Interviewer: The target is dihydrofolate reductase from the Bacteroidota/Chlorobiota group.

Target sequence: MTSLVVAVAENNIIGIQGKLPWRLSDDLKFFKHLTENHVLIMGRKTFESLPKKLPNRVHIIVTRNRKYNLDDDDCFVVSCLDEALDFSKTFFGKQAFVIGGGEIYQQALEKKIVDKIYMTRVKAKPEGDTFFMNTNWDNWQEKSRTSFFKGEKNEFDFDIVELIKK

Starting nanobody, numbered sequentially: QVQLQESGGGLVQAGGSLRLSCAASAASLSNYYFGWYRQAPGKERAAAAAALGEDQENAADSVKGRFTISRDNAKNTVYLQMNSLKPEDTAVYYCAAYRLKGSSTFYWGQGTQVTVSS

Predicted starting complex, target first:
């Protein structure tokens, strides 16, 4: 099973200068719980935006830079999304989560290999430079929605929406 | 650079066994993950079994208990033992290797056909 995980603002912003344009502690907690003991698939820029690798997870980093390498037992570098998907399938009993950036999201949706989407709908219109690309949602249905509210832990209201193929 | 060549495919009756071989040229096996993948007509390629370095092999649920991956470092060869074969195991089988350290590279064999008849 391959899932896509994304947090997107009302103006389709997902990032600014390689970082999230918000702090949503409950969204981060959801993400860490969802992906623990599983496989993360991401582009190089997304990996480099992490303050450190997330423990108890396999990291598969997609880059065309053949000189990019990592000396870490839980991090693997591949040259394209197809290689990432093929390699992720060898971790039997684990799910794969596509976690960005924008180009990797686009490729995953275009290849129609995503079985489920966990979408955090952030109720804000922040400034940003990275957008979630437009996609055809007619074939997706909302399975669940959980609402979270602005407060000490969360800068904005947001919903976590689980989308499955119709 | 690693070149992978599969052999041992063919026609077998349901309930039978085959052993696939994957000869690796010009490389030591110790720095690689190995996997066997299969692709049935009109389907996407899927992983069947994998071995992580010299660690224990693992297999997909659909073939668990029937398929076993192994290696012979002296012959630079990886094997897939397939027992209790079913018609749904009919596919092209590919050997693949991923280098663990240095320049990370994913290598594929050419594939070998396995056909399981009733």
């Amino acid at each position: 099973m391959t899932s896509l995980v994304v947090a997107v603002a009302e103006n389709n912003i997902i990032g600014i200068q390689g970082k999230l344009p918000w702090r949503l502690s409950d969204d981060l907690k959801f993400f860490k719980h969802l992906t623990e003991n599983h496989v993360l698939i991401m582009g190089r820029k997304t990996f480099e935006s992490l303050p450190k690798k997330l423990p108890n997870r396999v990291h598969i980093i997609v880059t065309r830079n053949r000189k990019y390498n990592l000396d870490d037992d839980d991090c693997f570098v591949v040259s394209c999304l197809d290689e990432a998907l093929d390699f992720s399938k060898t971790f039997f009993g684990k799910q794969a989560f596509v976690i960005g950036g924008g180009e990797i999201y686009q490729q995953a949706l275009e290849k129609k290999i995503v079985d489920k989407i966990y979408m955090t709908r952030v109720k804000a219109k922040p400034e940003g430079d990275t957008f979630f690309m437009n996609t055809n949602w007619d074939n997706w249905q909302e399975k669940s929605r959980t609402s979270f509210f602005k407060g000490e832990k969360n800068e904005f209201d947001f919903d976590i929406v689980e989308l499955i193929k119709k | 650079q690693v070149q992978l060549q599969e052999s041992g495919g063919g026609l077998v009756q349901a309930g039978g066994s085959l052993r696939l071989s994957c000869a690796a040229s010009a490389a030591s096996l110790s720095n690689y993950y190995f996997g066997w993948y299969r692709q049935a007509p009109g389907k996407e390629r899927a992983a069947a079994a994998a071995a992580l370095g010299e660690d224990q092999e693992n297999a997909a649920d659909s073939v668990k208990g029937r398929f076993t991956i192994s290696r012979d470092n002296a012959k630079n060869t990886v094997y897939l033992q397939m027992n209790s074969l079913k018609p749904e195991d009919t596919a092209v089988y590919y050997c693949a290797a991923y280098r663990l350290k240095g320049s990370s590279t994913f290598y594929w064999g050419q594939g070998t056909q396995v056909t399981v008849s009733s």

Designer: The structures and binding effects are all computed estimates that experiments would need to confirm.

Interviewer: What would you expect Y98A in the binder to do to binding?

Designer: Probably weaken it. Y98, in CDR3, lies against the target's F76 and F87 and hydrogen-bonds to its V77 backbone. Alanine keeps no steady contact. The binder's S104 picks up the V77 bond, but that apparently cannot replace the lost hydrophobic bulk.

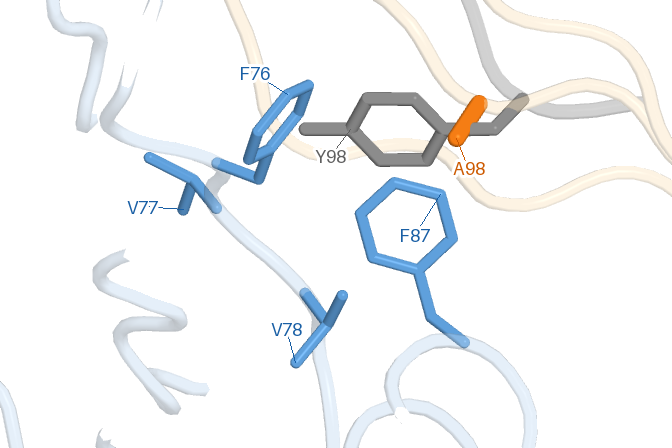
Y98A near target F76, V77 and F87, with the old side chain gray, the new one orange and target residues blue. Dashes in these pictures mark polar contacts in a single prediction; a bond that most other predictions lack is treated as absent in the text.

Interviewer: My colleague thinks K101P binds more poorly than the best design so far. Do the predictions agree?

Designer: They do. K101, also in CDR3, forms a salt bridge with the target's D71. Proline still touches D71 but has no charge to offer, and the contacts gained elsewhere along the binder's loop seem not to compensate.

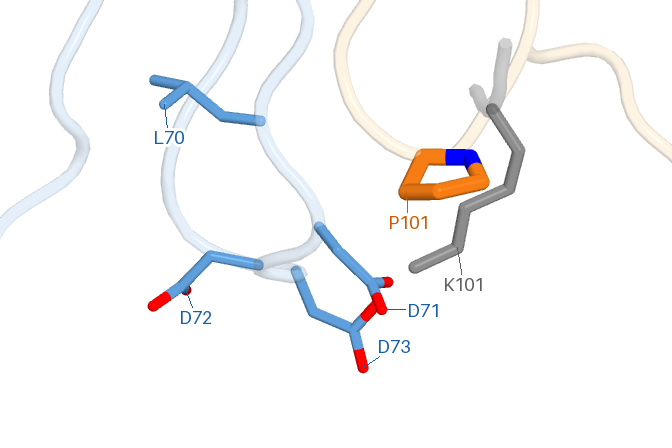
K101P beside target L70, D71 and D72.

Interviewer: Consider L52R+N58S. Does it raise, lower or preserve predicted binding?

Designer: It raises it, so both CDR2 mutations carry forward. L52 has no steady contact, whereas arginine reaches the target's F91. Serine at 58 touches the target's F92, as asparagine does. The added reach may help, but this variant cannot separate the two mutations.

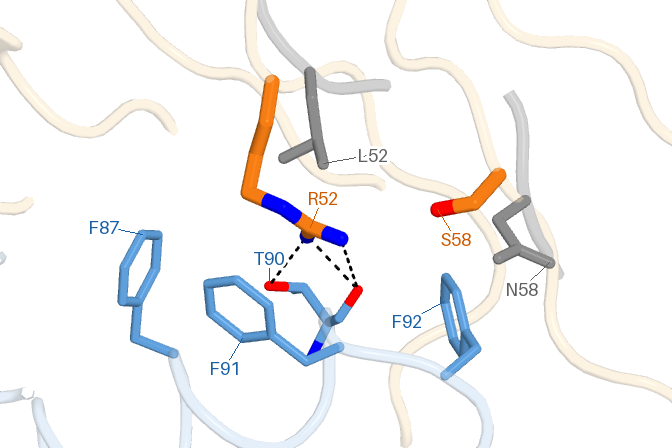
L52R+N58S with target T90, F91 and F92.

Interviewer: Would you keep or drop R52L+E57R+S58R?

Designer: Drop it; predicted binding suffers. Restoring leucine at 52 gives up the target's F91. Position 57 has no steady contact with either side chain, and arginine at 58 still meets the target's F92. Losing F91 is one plausible cause.

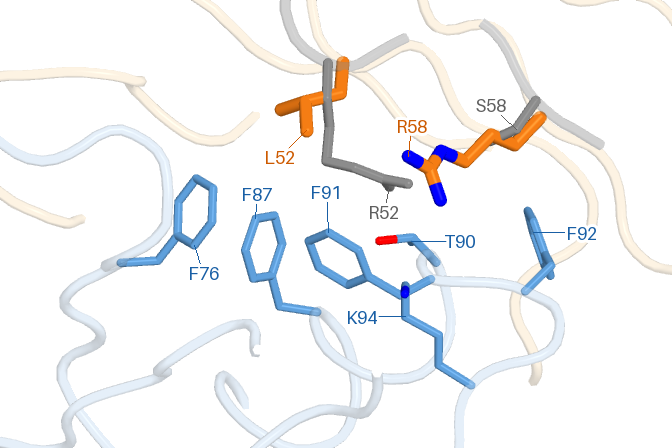
R52L and S58R near target T90, F91 and F92.

Interviewer: Y98L: keep or toss, binding-wise?

Designer: Either, as predicted binding is about the same; tyrosine stays. Leucine gives up the target's F76 and the V77 hydrogen bond, but holds F87 and adds V78. Given the alanine result, I infer that filling this hydrophobic patch matters more than having a ring or hydroxyl.

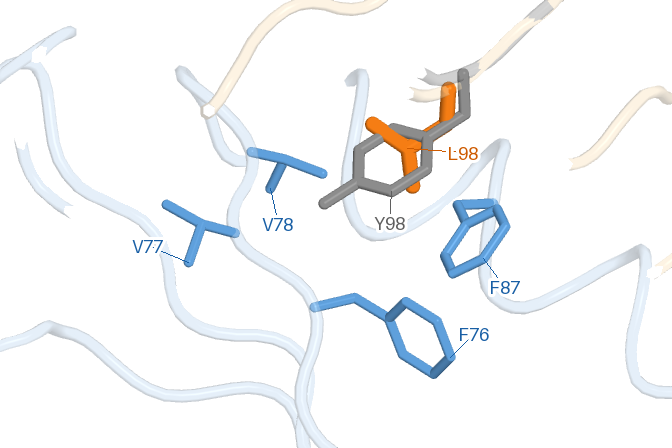
Y98L among target F76, V78 and F87.

Interviewer: Up, down or flat: binding after R52I+Y98W?

Designer: Down, in the model. Isoleucine at 52 loses the target's F91. Tryptophan covers the target's F76, V78 and F87 but lacks the V77 hydrogen bond. Leucine manages without that bond, so I suspect position 52, although tryptophan could also be too bulky.

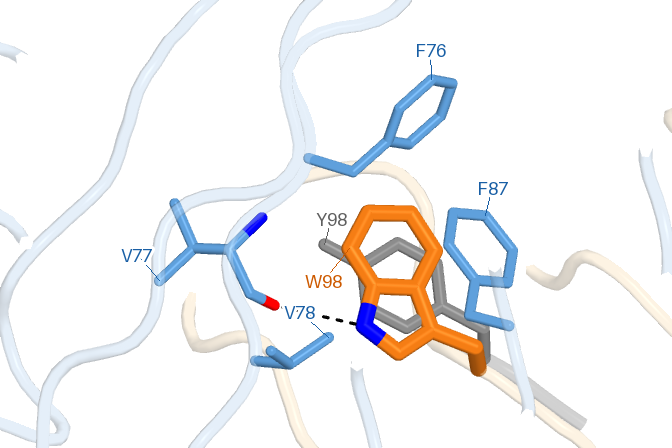
Y98W against target F76, V78 and F87.

Interviewer: What do you expect from A59V+Y98P+F106P?

Designer: Far weaker predicted binding, with no reliable placement of the binder. Beforehand, A59 only grazes the target's F92, while Y98 and F106 both contact its F87, and F106 its E83 too. Two prolines remove those rings and may distort CDR3, but there are no trustworthy new contacts to check.

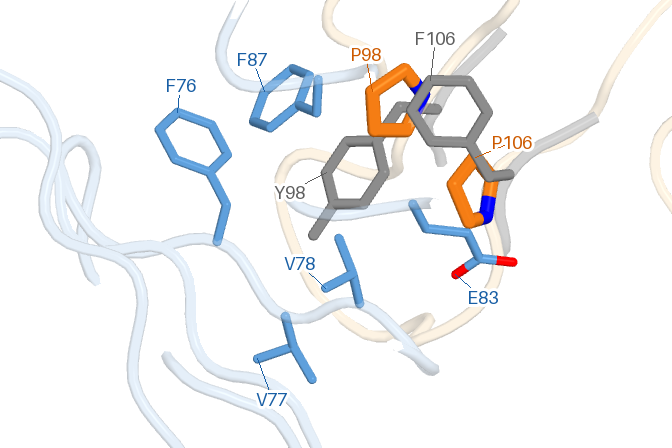
Y98P and F106P with target F76, E83 and F87.

Interviewer: Is my colleague's guess, that S104V binds more poorly than the best design so far, borne out?

Designer: Yes, computationally. Serine in this CDR3 position rests against the target's V77. Valine reaches the target's F76 and F87 and bonds to V77 backbone to backbone. Meanwhile the binder's Y98 loses F76 and its own V77 bond, so valine may be displacing a useful neighbor.

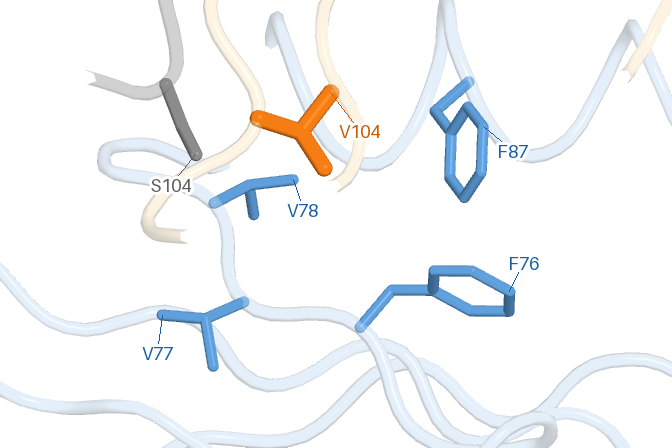
S104V near target F76, V77 and F87, with the old binder laid onto the new pose.

Interviewer: Does R52K raise, lower or preserve binding?

Designer: It is predicted to raise it, and lysine carries forward. It retains arginine's contact with the target's F91, and also lies along T90 and hydrogen-bonds to its backbone. The charge is unchanged, so the slimmer tip probably fits this helix end better.

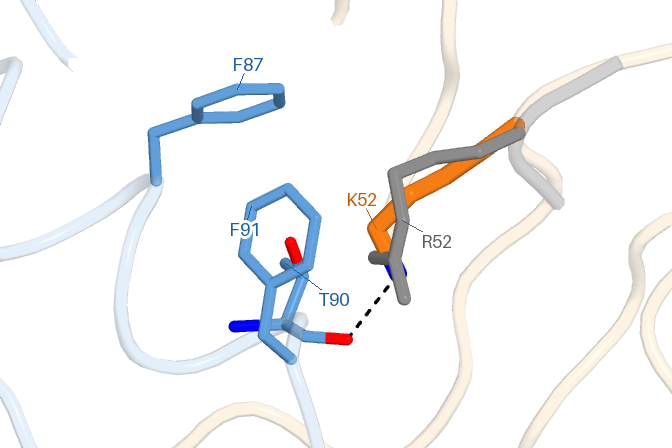
R52K beside target T90 and F91.

Interviewer: Would you keep or drop S58R on its own?

Designer: Drop it; modelled binding falls. Both side chains touch the target's F92, but with arginine the binder's K52 loses its hold on T90. The binder's Y33, in CDR1, leaves F76 and bonds to T90 instead. The larger residue seems to upset its neighbors.

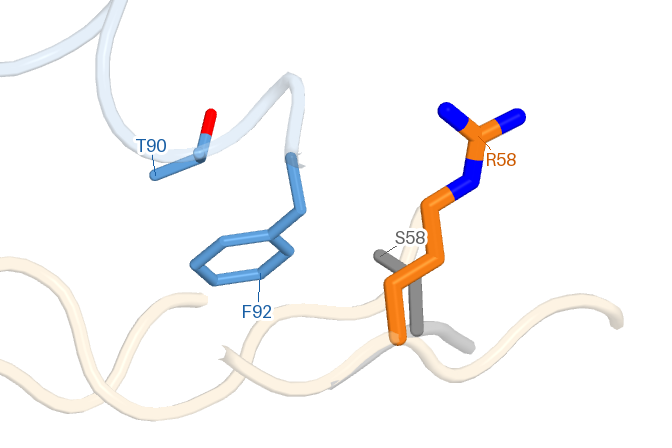
S58R with target T90 and F92.

Interviewer: Keep or toss Y33L+Y98S?

Designer: Toss; predicted binding is far worse. Both tyrosines contact the target's F76 and F87. Leucine at 33 retains F87 and adds T90, while serine at 98 has no steady contact, so neither covers F76. Stripping that patch probably explains the drop, though I cannot divide the blame.

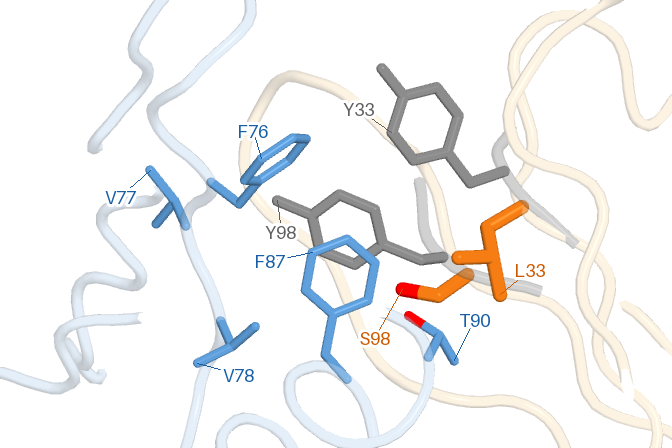
Y33L+Y98S near target F76, F87 and T90.

Interviewer: Up, down or flat after S58N?

Designer: Down, by prediction. The original asparagine still touches the target's F92, but as with arginine, the binder's Y33 moves from F76 to T90 and K52 loses T90. That repeat suggests serine's small size helps preserve the lysine's arrangement.

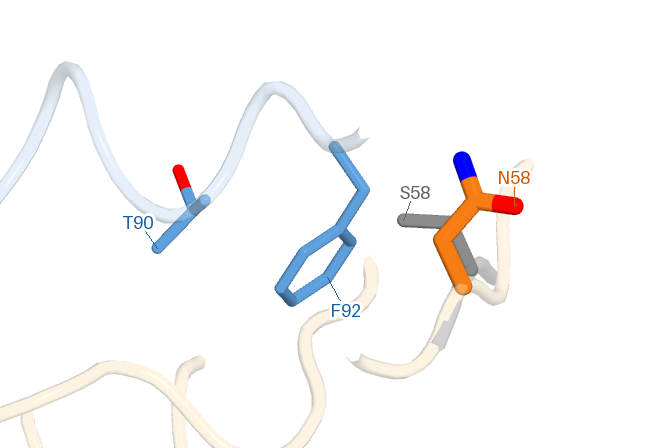
S58N with target T90 and F92.

Interviewer: What should S103G+F106L do to binding?

Designer: Probably strengthen it, so both carry forward. Position 103 goes from brushing the target's R66 to brushing Y68, N69 and V77. Leucine retains phenylalanine's contacts with the target's E83 and F87. The binder's T105 gains a hydrogen bond to E83, while S104 leaves V77. CDR3 may settle better, but neither mutation can claim the credit alone.

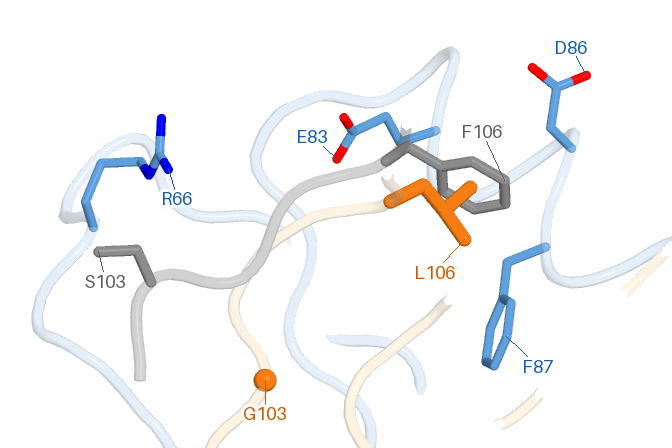
S103G+F106L near target R66, E83 and F87.

Interviewer: My colleague expects G103D+S104G+T105R to bind more poorly than the best design so far. Is that so?

Designer: No, it is predicted to bind more strongly, and all three carry forward. Aspartate only skims the target's R66 and S79. Glycine trades serine's bond to the R66 backbone for a backbone-to-backbone bond with S79. Arginine loses threonine's hydrogen bond to E83 but lies against both E83 and R66, and the binder's L106 gains D86. The closer fit may outweigh placing two positive arginines together.

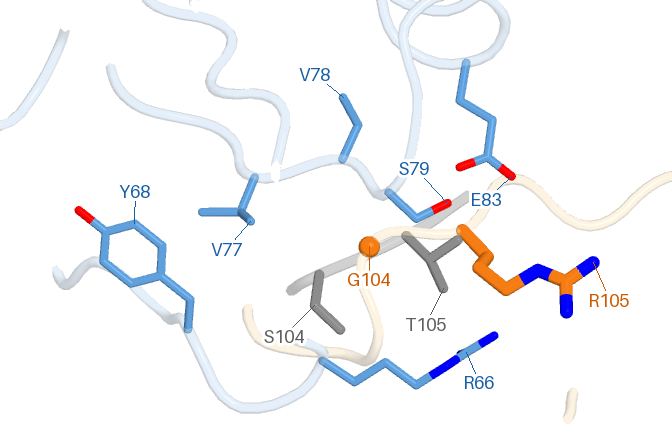
S104G and T105R with target R66, S79 and E83.

Interviewer: Does A59G+G102Q+R105M raise, lower or preserve binding?

Designer: It lowers predicted binding sharply. Position 59 still just grazes the target's F92, and 102 remains marginal near its R66 and N69. Methionine keeps the R66 contact without the repulsion but loses E83. That loss, or altered backbone flexibility from the glycine swaps, could matter; the contacts don't explain so large a fall.

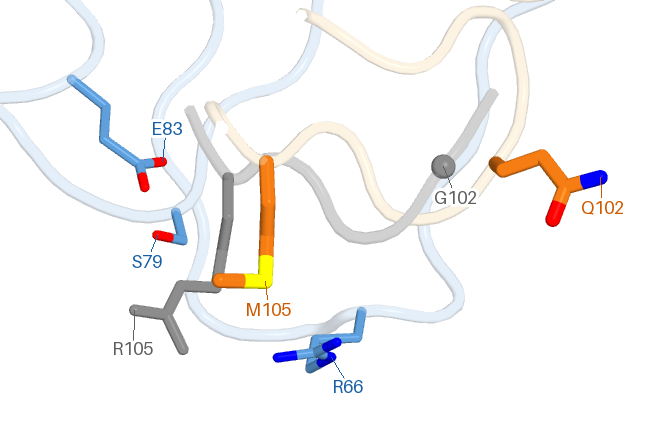
G102Q and R105M near target R66, S79 and E83.

Interviewer: Would you keep or drop S58P+G104I?

Designer: Drop it; predicted binding suffers badly. Proline still meets the target's F92. Isoleucine touches the target's V77 but forfeits glycine's S79 bond, while the binder's R105 loses E83 and K101 loses its close fit with D71. A branched side chain may push CDR3 out of place, though proline could contribute.

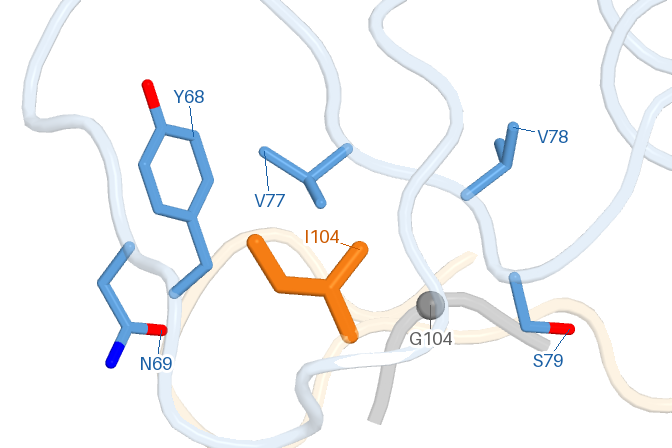
G104I near target V77, V78 and S79.

Interviewer: Which design is best overall?

Designer: The one carrying L52K+N58S+S103D+S104G+T105R+F106L. Its predicted binding is far better than the starting design's, and its interface is modelled with confidence.

Final sequence: QVQLQESGGGLVQAGGSLRLSCAASAASLSNYYFGWYRQAPGKERAAAAAAKGEDQESAADSVKGRFTISRDNAKNTVYLQMNSLKPEDTAVYYCAAYRLKGDGRLYWGQGTQVTVSS

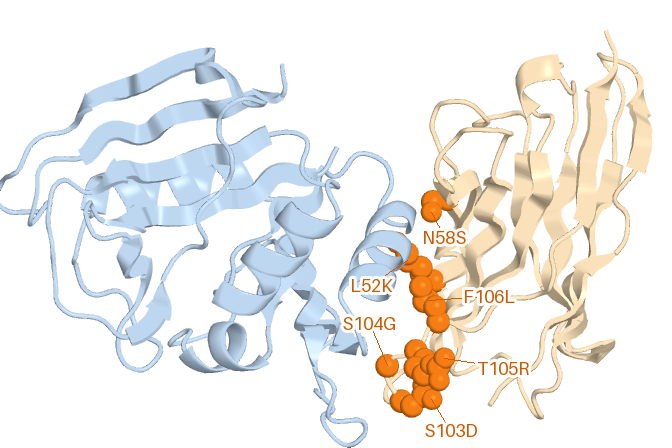
The final complex, with the target pale blue, the binder pale orange and the mutated side chains as orange spheres.

Interviewer: So what does this target want from a binder?

Designer: The predictions favor hydrophobic cover for the target's F76 and F87, supplied by the binder's Y33, Y98 and L106. Leucine also serves at 98, but alanine does not. They favor lysine at 101 for the target's D71, lysine at 52 for its T90 and F91, and a small serine at 58 beside its F92. In CDR3, D103, G104 and R105 work as a set, with glycine bonding to the target's S79 and arginine lying against its E83.

The framework contributes too, although those positions are never mutated. The binder's Y37, R45 and W108 gather around the target's D86, with R45 forming a salt bridge, and A47, A50 and A60 fit against its stretch from K89 to F92.

The predictions argue against tiny residues at 98, larger ones at 58, branched ones at 104 and prolines at CDR3 contact positions. They also caution against adding a contact that displaces a neighbor's.